The starting design was an 86-residue helical minibinder that lay with its first and third helices against the serine/threonine-protein kinase RsbW from Nocardioides.

Target sequence: MSEPTGRPVARLELPADPEALDTAHDALDAAWSEHPDVGAGERLRFVTALMEILGNVVEHAYAADARAHERRLTVEVDGDGDGGLHGRIEDNGQPAALDLSDVAMPDADAESGRGLALAVAALDDLSYERVGSRNVWTLRCERRP

Starting design: HKKEKDIKDNRRERIYKLAKRFFENMVKMYKKLSGDDDDDDIDEIYDKFEDILEEYDKNGFDIEELLDDLIDIFEEFEKLIKKKAQ

Predicted complex (target, then binder):
Amino acid sequence: MSEPTGRPVARLELPADPEALDTAHDALDAAWSEHPDVGAGERLRFVTALMEILGNVVEHAYAADARAHERRLTVEVDGDGDGGLHGRIEDNGQPAALDLSDVAMPDADAESGRGLALAVAALDDLSYERVGSRNVWTLRCERRP
Amino acid sequence: HKKEKDIKDNRRERIYKLAKRFFENMVKMYKKLSGDDDDDDIDEIYDKFEDILEEYDKNGFDIEELLDDLIDIFEEFEKLIKKKAQ
């Protein structure tokens, strides 16, 4: 008997290419009916942030000199049972250009900073950490009154 | 060398695609509950959604303001759907 660790919404392993964004969105769309506690506002905020971060990851990993054989991207989305969402994105590309080891708004000197600023604005929490050879992004969207 | 316009156009297109997709999904849900009828409440939602997109195209809205407007209209639409389900 496996022990539940949350309310899974999506578990994806994707190639780091532009089609990954549509694939992730399709998976979430198919899952929403099983998570009626997550309202339309929370869905939009979370999906908007997820798409910006995935786009950044895919563009960065795709632009690297890495071969297709080592490009991996995982997306995990869980519901908290109270209308909130948690996301985790892992990739094995190069470290992010912006250092977000703290959850902080980047200075928006570049176009990539503007996309991350949108994600930070849409989420209740966004963090980034480099763990060994992997980038780990954590997203949290809480239900709003 | 001006690549900034191409990057901004791509982000706009992603937001439009996402917004239209969310809207279409909510319309499908509404129609399942109400049948294939039109009423003043859903007509008003259609008008507001179109107005938001038109304003963004015309005035170059900040993408964050566009997101806020979309959140408001989709939460309004969700309330309408919940009312129909009761």
């Amino acid at each position: 008997m496996s022990e539940p660790t949350g309310r899974p919404v999506a578990r994806l392993e994707l190639p780091a290419d532009p089609e990954a964004l549509d694939t992730a969105h399709d998976a979430l769309d198919a899952a929403w009916s099983e998570h009626p506690d997550v309202g339309a506002g929370e869905r939009l905020r979370f999906v908007t942030a997820l798409m910006e971060i995935l786009g950044n990851v895919v563009e960065h990993a795709y632009a690297a000199d890495a071969r297709a054989h080592e490009r991996r991207l995982t997306v995990e989305v869980d519901g908290d049972g109270d209308g909130g969402l948690h996301g985790r994105i892992e990739d094995n590309g190069q470290p992010a250009a912006l250092d977000l080891s703290d959850v902080a708004m980047p200075d928006a000197d570049a176009e990539s900073g503007r996309g991350l600023a949108l994600a930070v604005a849409a989420l209740d929490d966004l963090s980034y950490e480099r763990v060994g050879s992997r980038n780990v992004w954590t997203l949290r969207c809480e239900r709003r009154p | 060398h001006k690549k900034e316009k191409d990057i901004k156009d791509n982000r706009r297109e992603r937001i439009y695609k996402l917004a239209k997709r969310f809207f279409e999904n909510m319309v499908k849900m509404y129609k399942k509950l109400s049948g294939d009828d039109d009423d003043d409440d859903i007509d008003e939602i259609y008008d507001k959604f179109e107005d938001i997109l038109e304003e963004y195209d015309k005035n170059g809205f900040d993408i964050e303001e566009l997101l806020d407007d979309l959140i408001d209209i989709f939460e309004e639409f969700e309330k309408l759907i919940k009312k129909k389900a009761q």

Helix 1 paired basic side chains with the target's acidic D22, D26, D29 and E52, and set hydrophobic ones against target L44 and V47. Helix 3 also covered target L44, stretching from L118 and A121 at one end to G39 and A40 at the other. All structures and outcomes described here were computed rather than measured. Each variant was made from, and compared with, the best design so far, called the baseline.

The first variant was R21->K + N25->F, both in helix 1. R21 had rested against target H25 and formed salt bridges with D26 and D29, while N25 had hydrogen-bonded to that same D29. The change was predicted to hurt binding severely, and no reliable bound arrangement emerged. Lysine lacks arginine's broad hydrogen-bonding group and phenylalanine cannot replace an amide, so either substitution may have disrupted the pairing with this acidic patch.

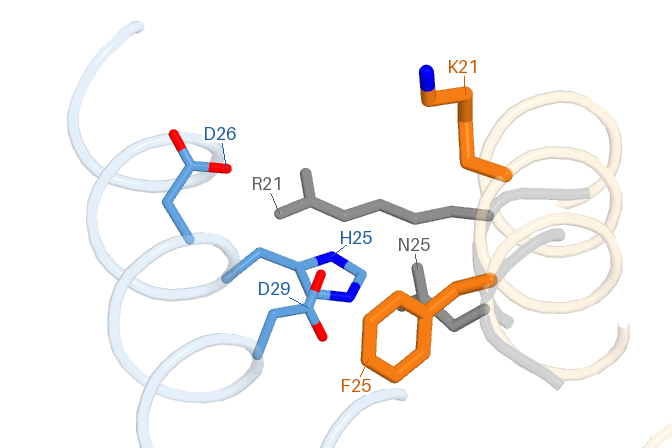
R21->K + N25->F laid onto the baseline's pose near target H25, D26 and D29, with old side chains gray, new ones orange and target residues blue. These views use one predicted model apiece and draw its polar contacts as dashes; the text follows the consensus of the predictions, so the two can differ.

N25->L + E64->I replaced the amide bonded to target D29 and a helix 3 glutamate that touched target A121. This variant was modelled as a far worse binder than the baseline. It could not be placed with confidence. Leucine's inability to hydrogen-bond to target D29 was a plausible cause, but the pair did not separate the substitutions.

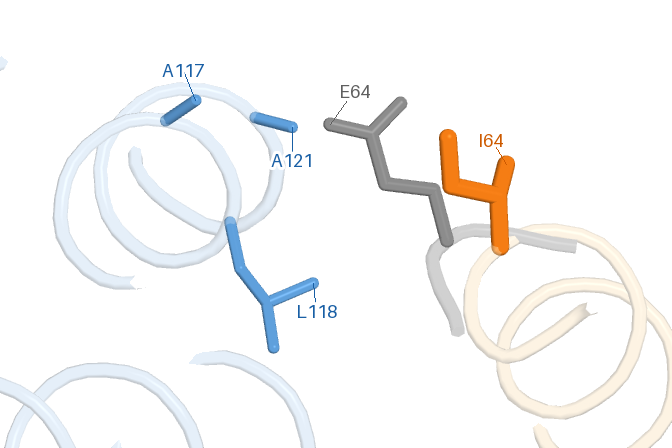
E64->I laid onto the baseline's pose near target A117, L118 and A121.

I7->G + E78->N altered distant parts of the interface. In helix 1, I7 had touched target E111; in helix 3, E78 had lain against target G39 and A40 and hydrogen-bonded to the A40 backbone. The computed verdict was strongly detrimental, with no dependable pose to inspect. Glycine tends to destabilize helices and asparagine has less reach than glutamate, so either could have contributed.

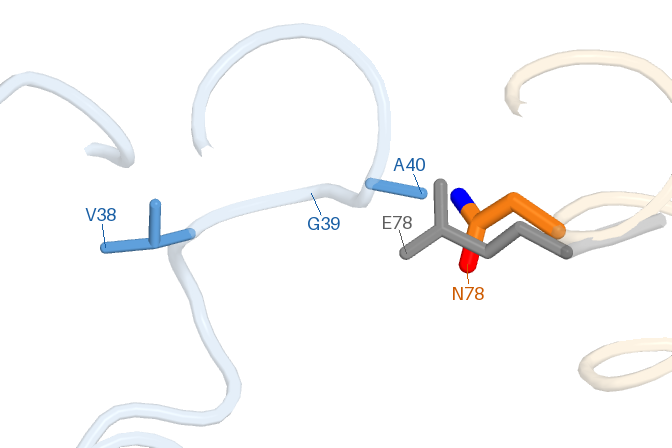
E78->N superimposed on the baseline's pose beside target V38, G39 and A40.

R11->N + R21->H exchanged two helix 1 arginines. R11 had formed a salt bridge with target E52 and a hydrogen bond to the E111 backbone, and R21 had engaged target H25, D26 and D29. The pair was expected to weaken the complex greatly. The binder's position became uncertain, perhaps because positive charge had been withdrawn opposite acidic residues, though neither site could be singled out.

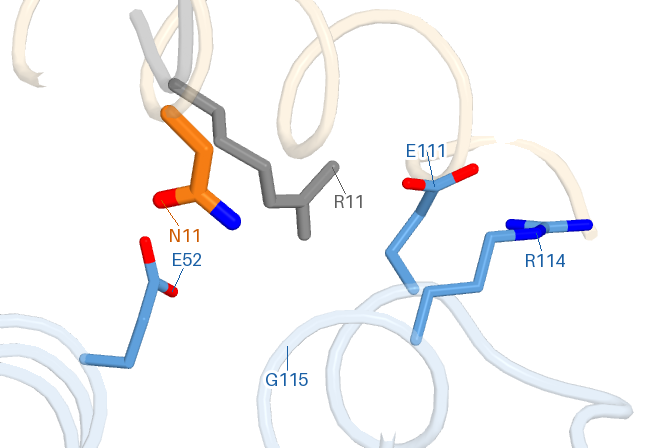
R11->N laid onto the baseline's pose near target E52, E111, R114 and G115.

R11->A changed only the arginine that had reached target E52 and E111. It gave a much improved predicted affinity and became the baseline. A11 nestled against target R114. Binder R14, I15 and L67 gained packing against target E52, L118 and A122 respectively, while I7 lost its packing against target E111. A small, helix-favoring residue may have let the binder settle closer and eased repulsion near target R114, outweighing the lost salt bridge. That cast more suspicion on R21->H in the preceding pair, although asparagine need not behave like alanine.

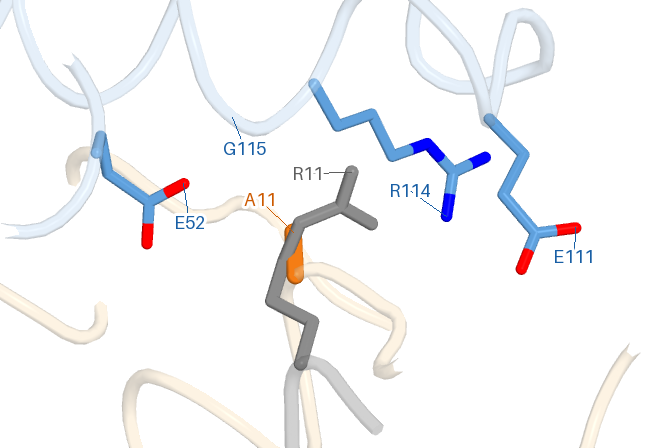
R11->A with target E52, E111, R114 and G115.

E64->I + E78->D changed both ends of the helix 3 contact surface. E64 had touched target A121, and E78 had met target G39 and A40, with a salt bridge to R43 as well in this baseline. Together the substitutions improved modelled binding, and both were carried forward. I64 reached target M105 as well as A121, while D78 kept only the packing and backbone hydrogen bond at target A40. Binder M26 gained contact with target A40, and R14 lost its packing on target E52 but kept the salt bridge. Added hydrophobic contact at I64 may have helped, but neither substitution was tested alone.

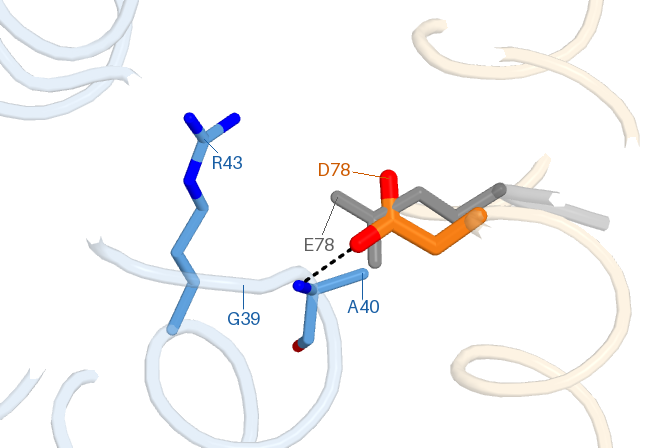
E78->D with target G39, A40 and R43.

F22->S replaced a helix 1 ring that had lain across target R43, L44 and V47. The change was predicted to hurt binding. S22 made no lasting contact with the target; binder F74 picked up target A40, and E75 left target G41. Serine was probably too short to reach the surface the ring had covered.

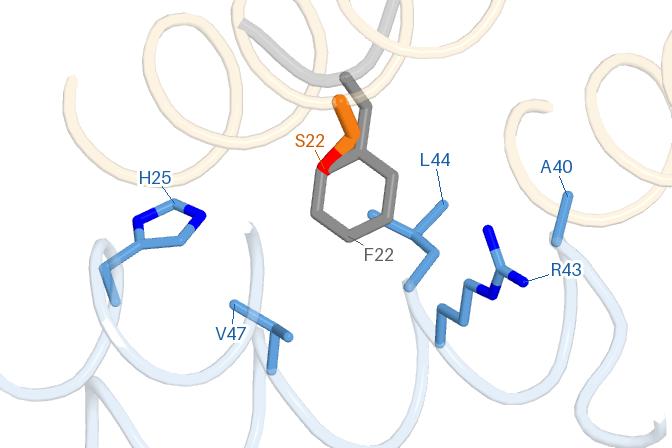
F22->S with target H25, A40, R43, L44 and V47.

In N10->K + I15->V, both on helix 1, the original asparagine had no persistent partner, whereas the isoleucine had leaned on target L118. The variant was computed to be a worse binder than the baseline. K10 found no steady partner either, and V15 only grazed target L118. Reduced hydrophobic packing was the likelier reason, though an effect of the added charge could not be excluded.

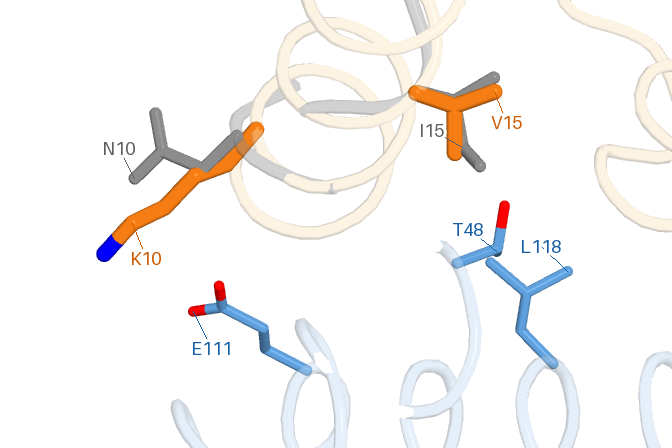
N10->K + I15->V with target T48, E111 and L118.

I7->Q put an amide near the start of helix 1, where isoleucine now only brushed target E111. The prediction judged it inconsequential, and the baseline was kept. Q7 made the same glancing contact, suggesting that this side chain contributed little to the current interface.

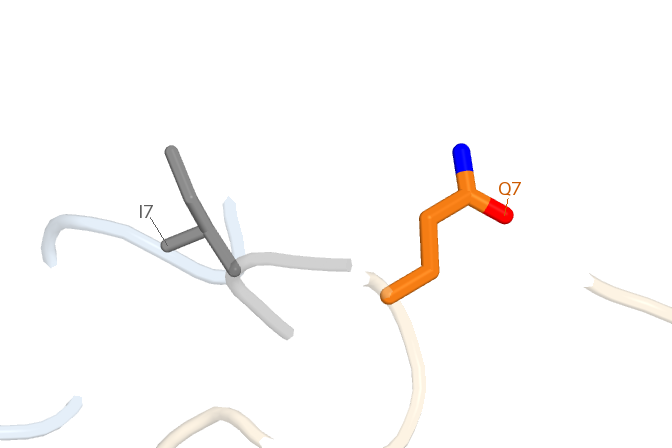
I7->Q with the old binder laid onto the new pose and no target residue near enough to draw.

L18->A + I71->V shortened a side chain on each contacting helix. L18 had sat against target L44, V47 and T48, and I71 against target R45. The pair was expected to weaken the complex. A18 only skimmed target H25, L44 and V47, V71 still met target R45, and the pose shifted. Binder R14, K17 and F22 gained contacts with target M51, D22 and W32 respectively, but N25 and D78 lost their hydrogen bonds to the target. The shift may have been an incomplete adjustment to the missing bulk.

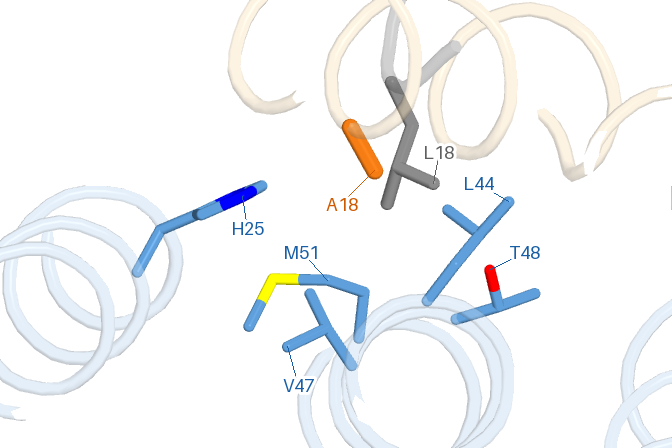
L18->A in the paired variant, with target H25, L44, V47, T48 and M51.

L18->A was then made alone, removing the same leucine from target L44, V47 and T48. Predicted affinity was badly compromised. A18 scarcely reached target H25 and V47, and binder D78 lost its hydrogen bond to target A40. New contacts from binder R14, I15 and K17 to target M51, T48 and D22 did not compensate. Leucine therefore seemed to be a hydrophobic anchor, and I71->V may have softened its loss by allowing the binder to reposition.

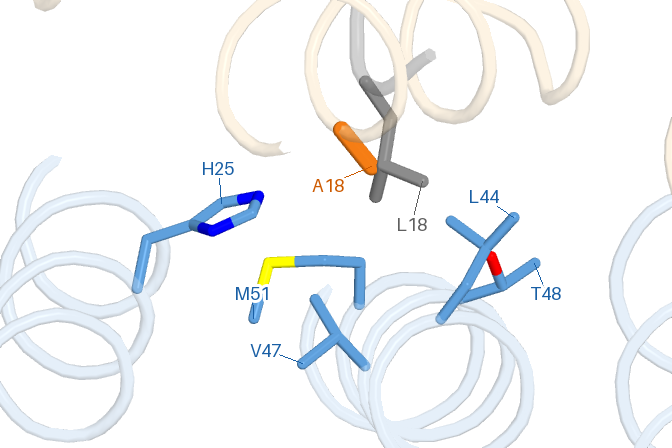
L18->A alone, with target H25, L44, V47, T48 and M51.

I7->Q + N25->L revisited the residue at the fringe of target E111 and the hydrogen-bond partner of target D29. The combination greatly impaired modelled binding. Q7 remained peripheral, L25 pressed against target D29 without the hydrogen bond, and binder E75 lost contact with target G41. Because I7->Q alone had been neutral, N25->L was the probable cause, presumably by covering a carboxylate with a nonpolar group.

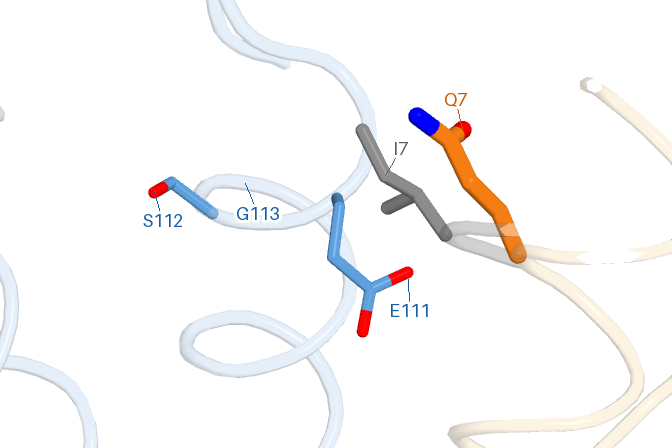
I7->Q with target E111, S112 and G113.

I7->D + L18->E introduced acids where isoleucine had brushed target E111 and leucine had covered target L44, V47 and T48. The change was predicted to hurt binding sharply. D7 hardly met the target, while E18 hydrogen-bonded to target H25 and touched M51 instead of the leucine's partners. Binder D78 again lost its bond to target A40. As with alanine, leaving the hydrophobic patch uncovered was a likely cost, although D7 might also have been repelled by target E111.

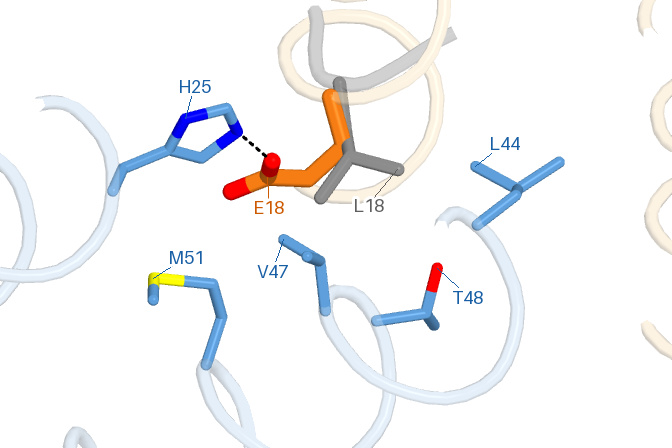
L18->E with target H25, L44, V47, T48 and M51.

R21->Y + L67->F placed an aromatic ring on each contacting helix. R21 had engaged target H25, D26 and D29, and L67 had fitted among target L44, T48, L118 and A122. The variant was modelled as a much poorer binder than the baseline. Y21 retained target H25 and hydrogen-bonded to D29, but the salt bridges were gone; F67 kept the leucine's partners and added target R45. Binder N25 and E75 lost target D29 and G41, while F74 gained target A40. Lost charge pairing would fit the tyrosine and histidine results at position 21, though not explain the lysine variant, and crowding by F67 was also possible.

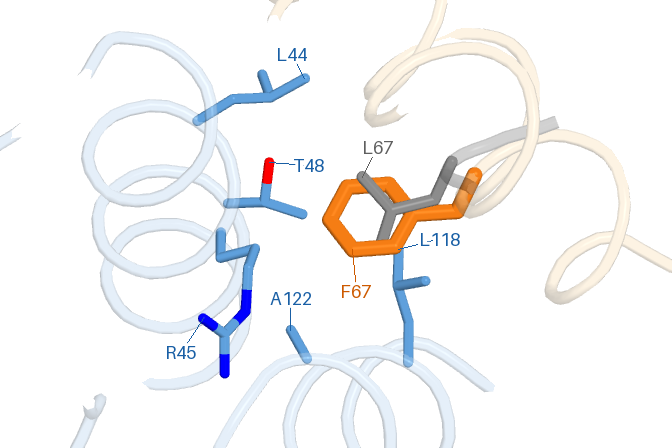
L67->F with target L44, R45, T48, L118 and A122.

F22->Q returned to the ring that had covered target R43, L44 and V47. The computed verdict was essentially no change, so the baseline stayed. Q22 lay against target L44 and hydrogen-bonded to the backbone at A40 and L44. Binder L18, I71 and F74 gained target M51, R144 and A40 respectively, while E75 lost target G41. Unlike serine, glutamine was apparently long enough to trade some packing for hydrogen bonds.

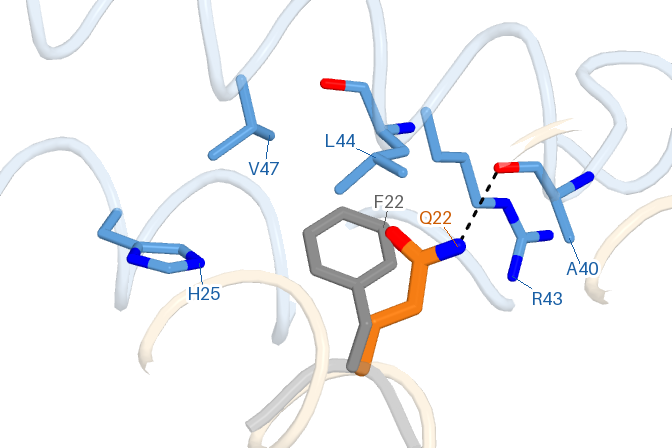
F22->Q with target H25, A40, R43, L44 and V47.

R14->I replaced the helix 1 arginine that formed a salt bridge with target E52. It was expected to weaken the complex drastically, and no trustworthy pose was found. With position 11 already alanine, the substitution probably left target E52 without a charged partner on the binder.

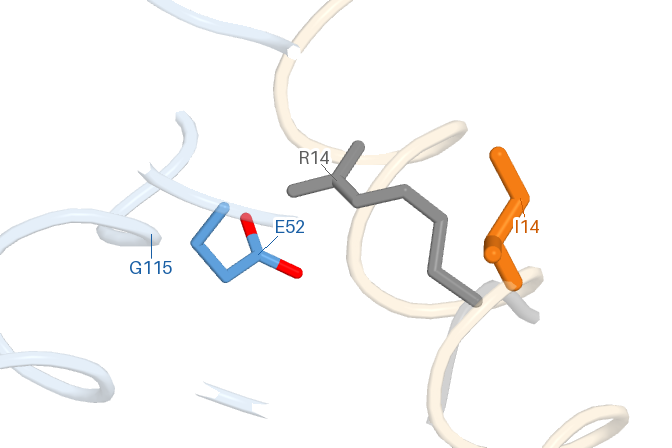
R14->I laid onto the baseline's pose near target E52 and G115.

The best design overall carried R11->A + E64->I + E78->D. Its interface was confidently modelled, and it was predicted to bind far better than the starting design.

Final design: HKKEKDIKDNARERIYKLAKRFFENMVKMYKKLSGDDDDDDIDEIYDKFEDILEEYDKNGFDIIELLDDLIDIFEEFDKLIKKKAQ

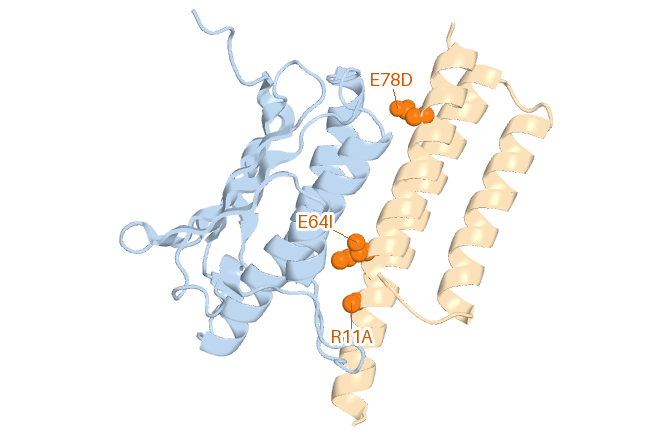
The whole final complex, with the target pale blue, the binder pale orange and side chains that differ from the start as orange spheres.

For this target, the predictions favored a hydrophobic center flanked by specific polar pairings. On binder helix 1, that meant leucine at 18 against target L44, V47 and T48, arginine at 14 for target E52, and a hydrogen-bonding asparagine at 25 for target D29. Arginine at 21, facing target D26 and D29, and isoleucine at 15, facing target L118, also seemed worth keeping, though both were changed only in pairs. Small alanine was preferred to arginine at 11. Position 22 needed reach, supplied by either phenylalanine or glutamine, and peripheral position 7 tolerated glutamine.

On helix 3, the favored design kept L67 among target L44, T48, L118 and A122, and combined hydrophobic I64 against target M105 and A121 with D78 bonded to the target's A40 backbone. The predictions argued against shrinking binder positions 18 or 22 to very small residues and against putting nonpolar side chains at 14 or 25, opposite the target's carboxylates. Less certainly, they also disfavored an acid at 18 and an aromatic ring at 67.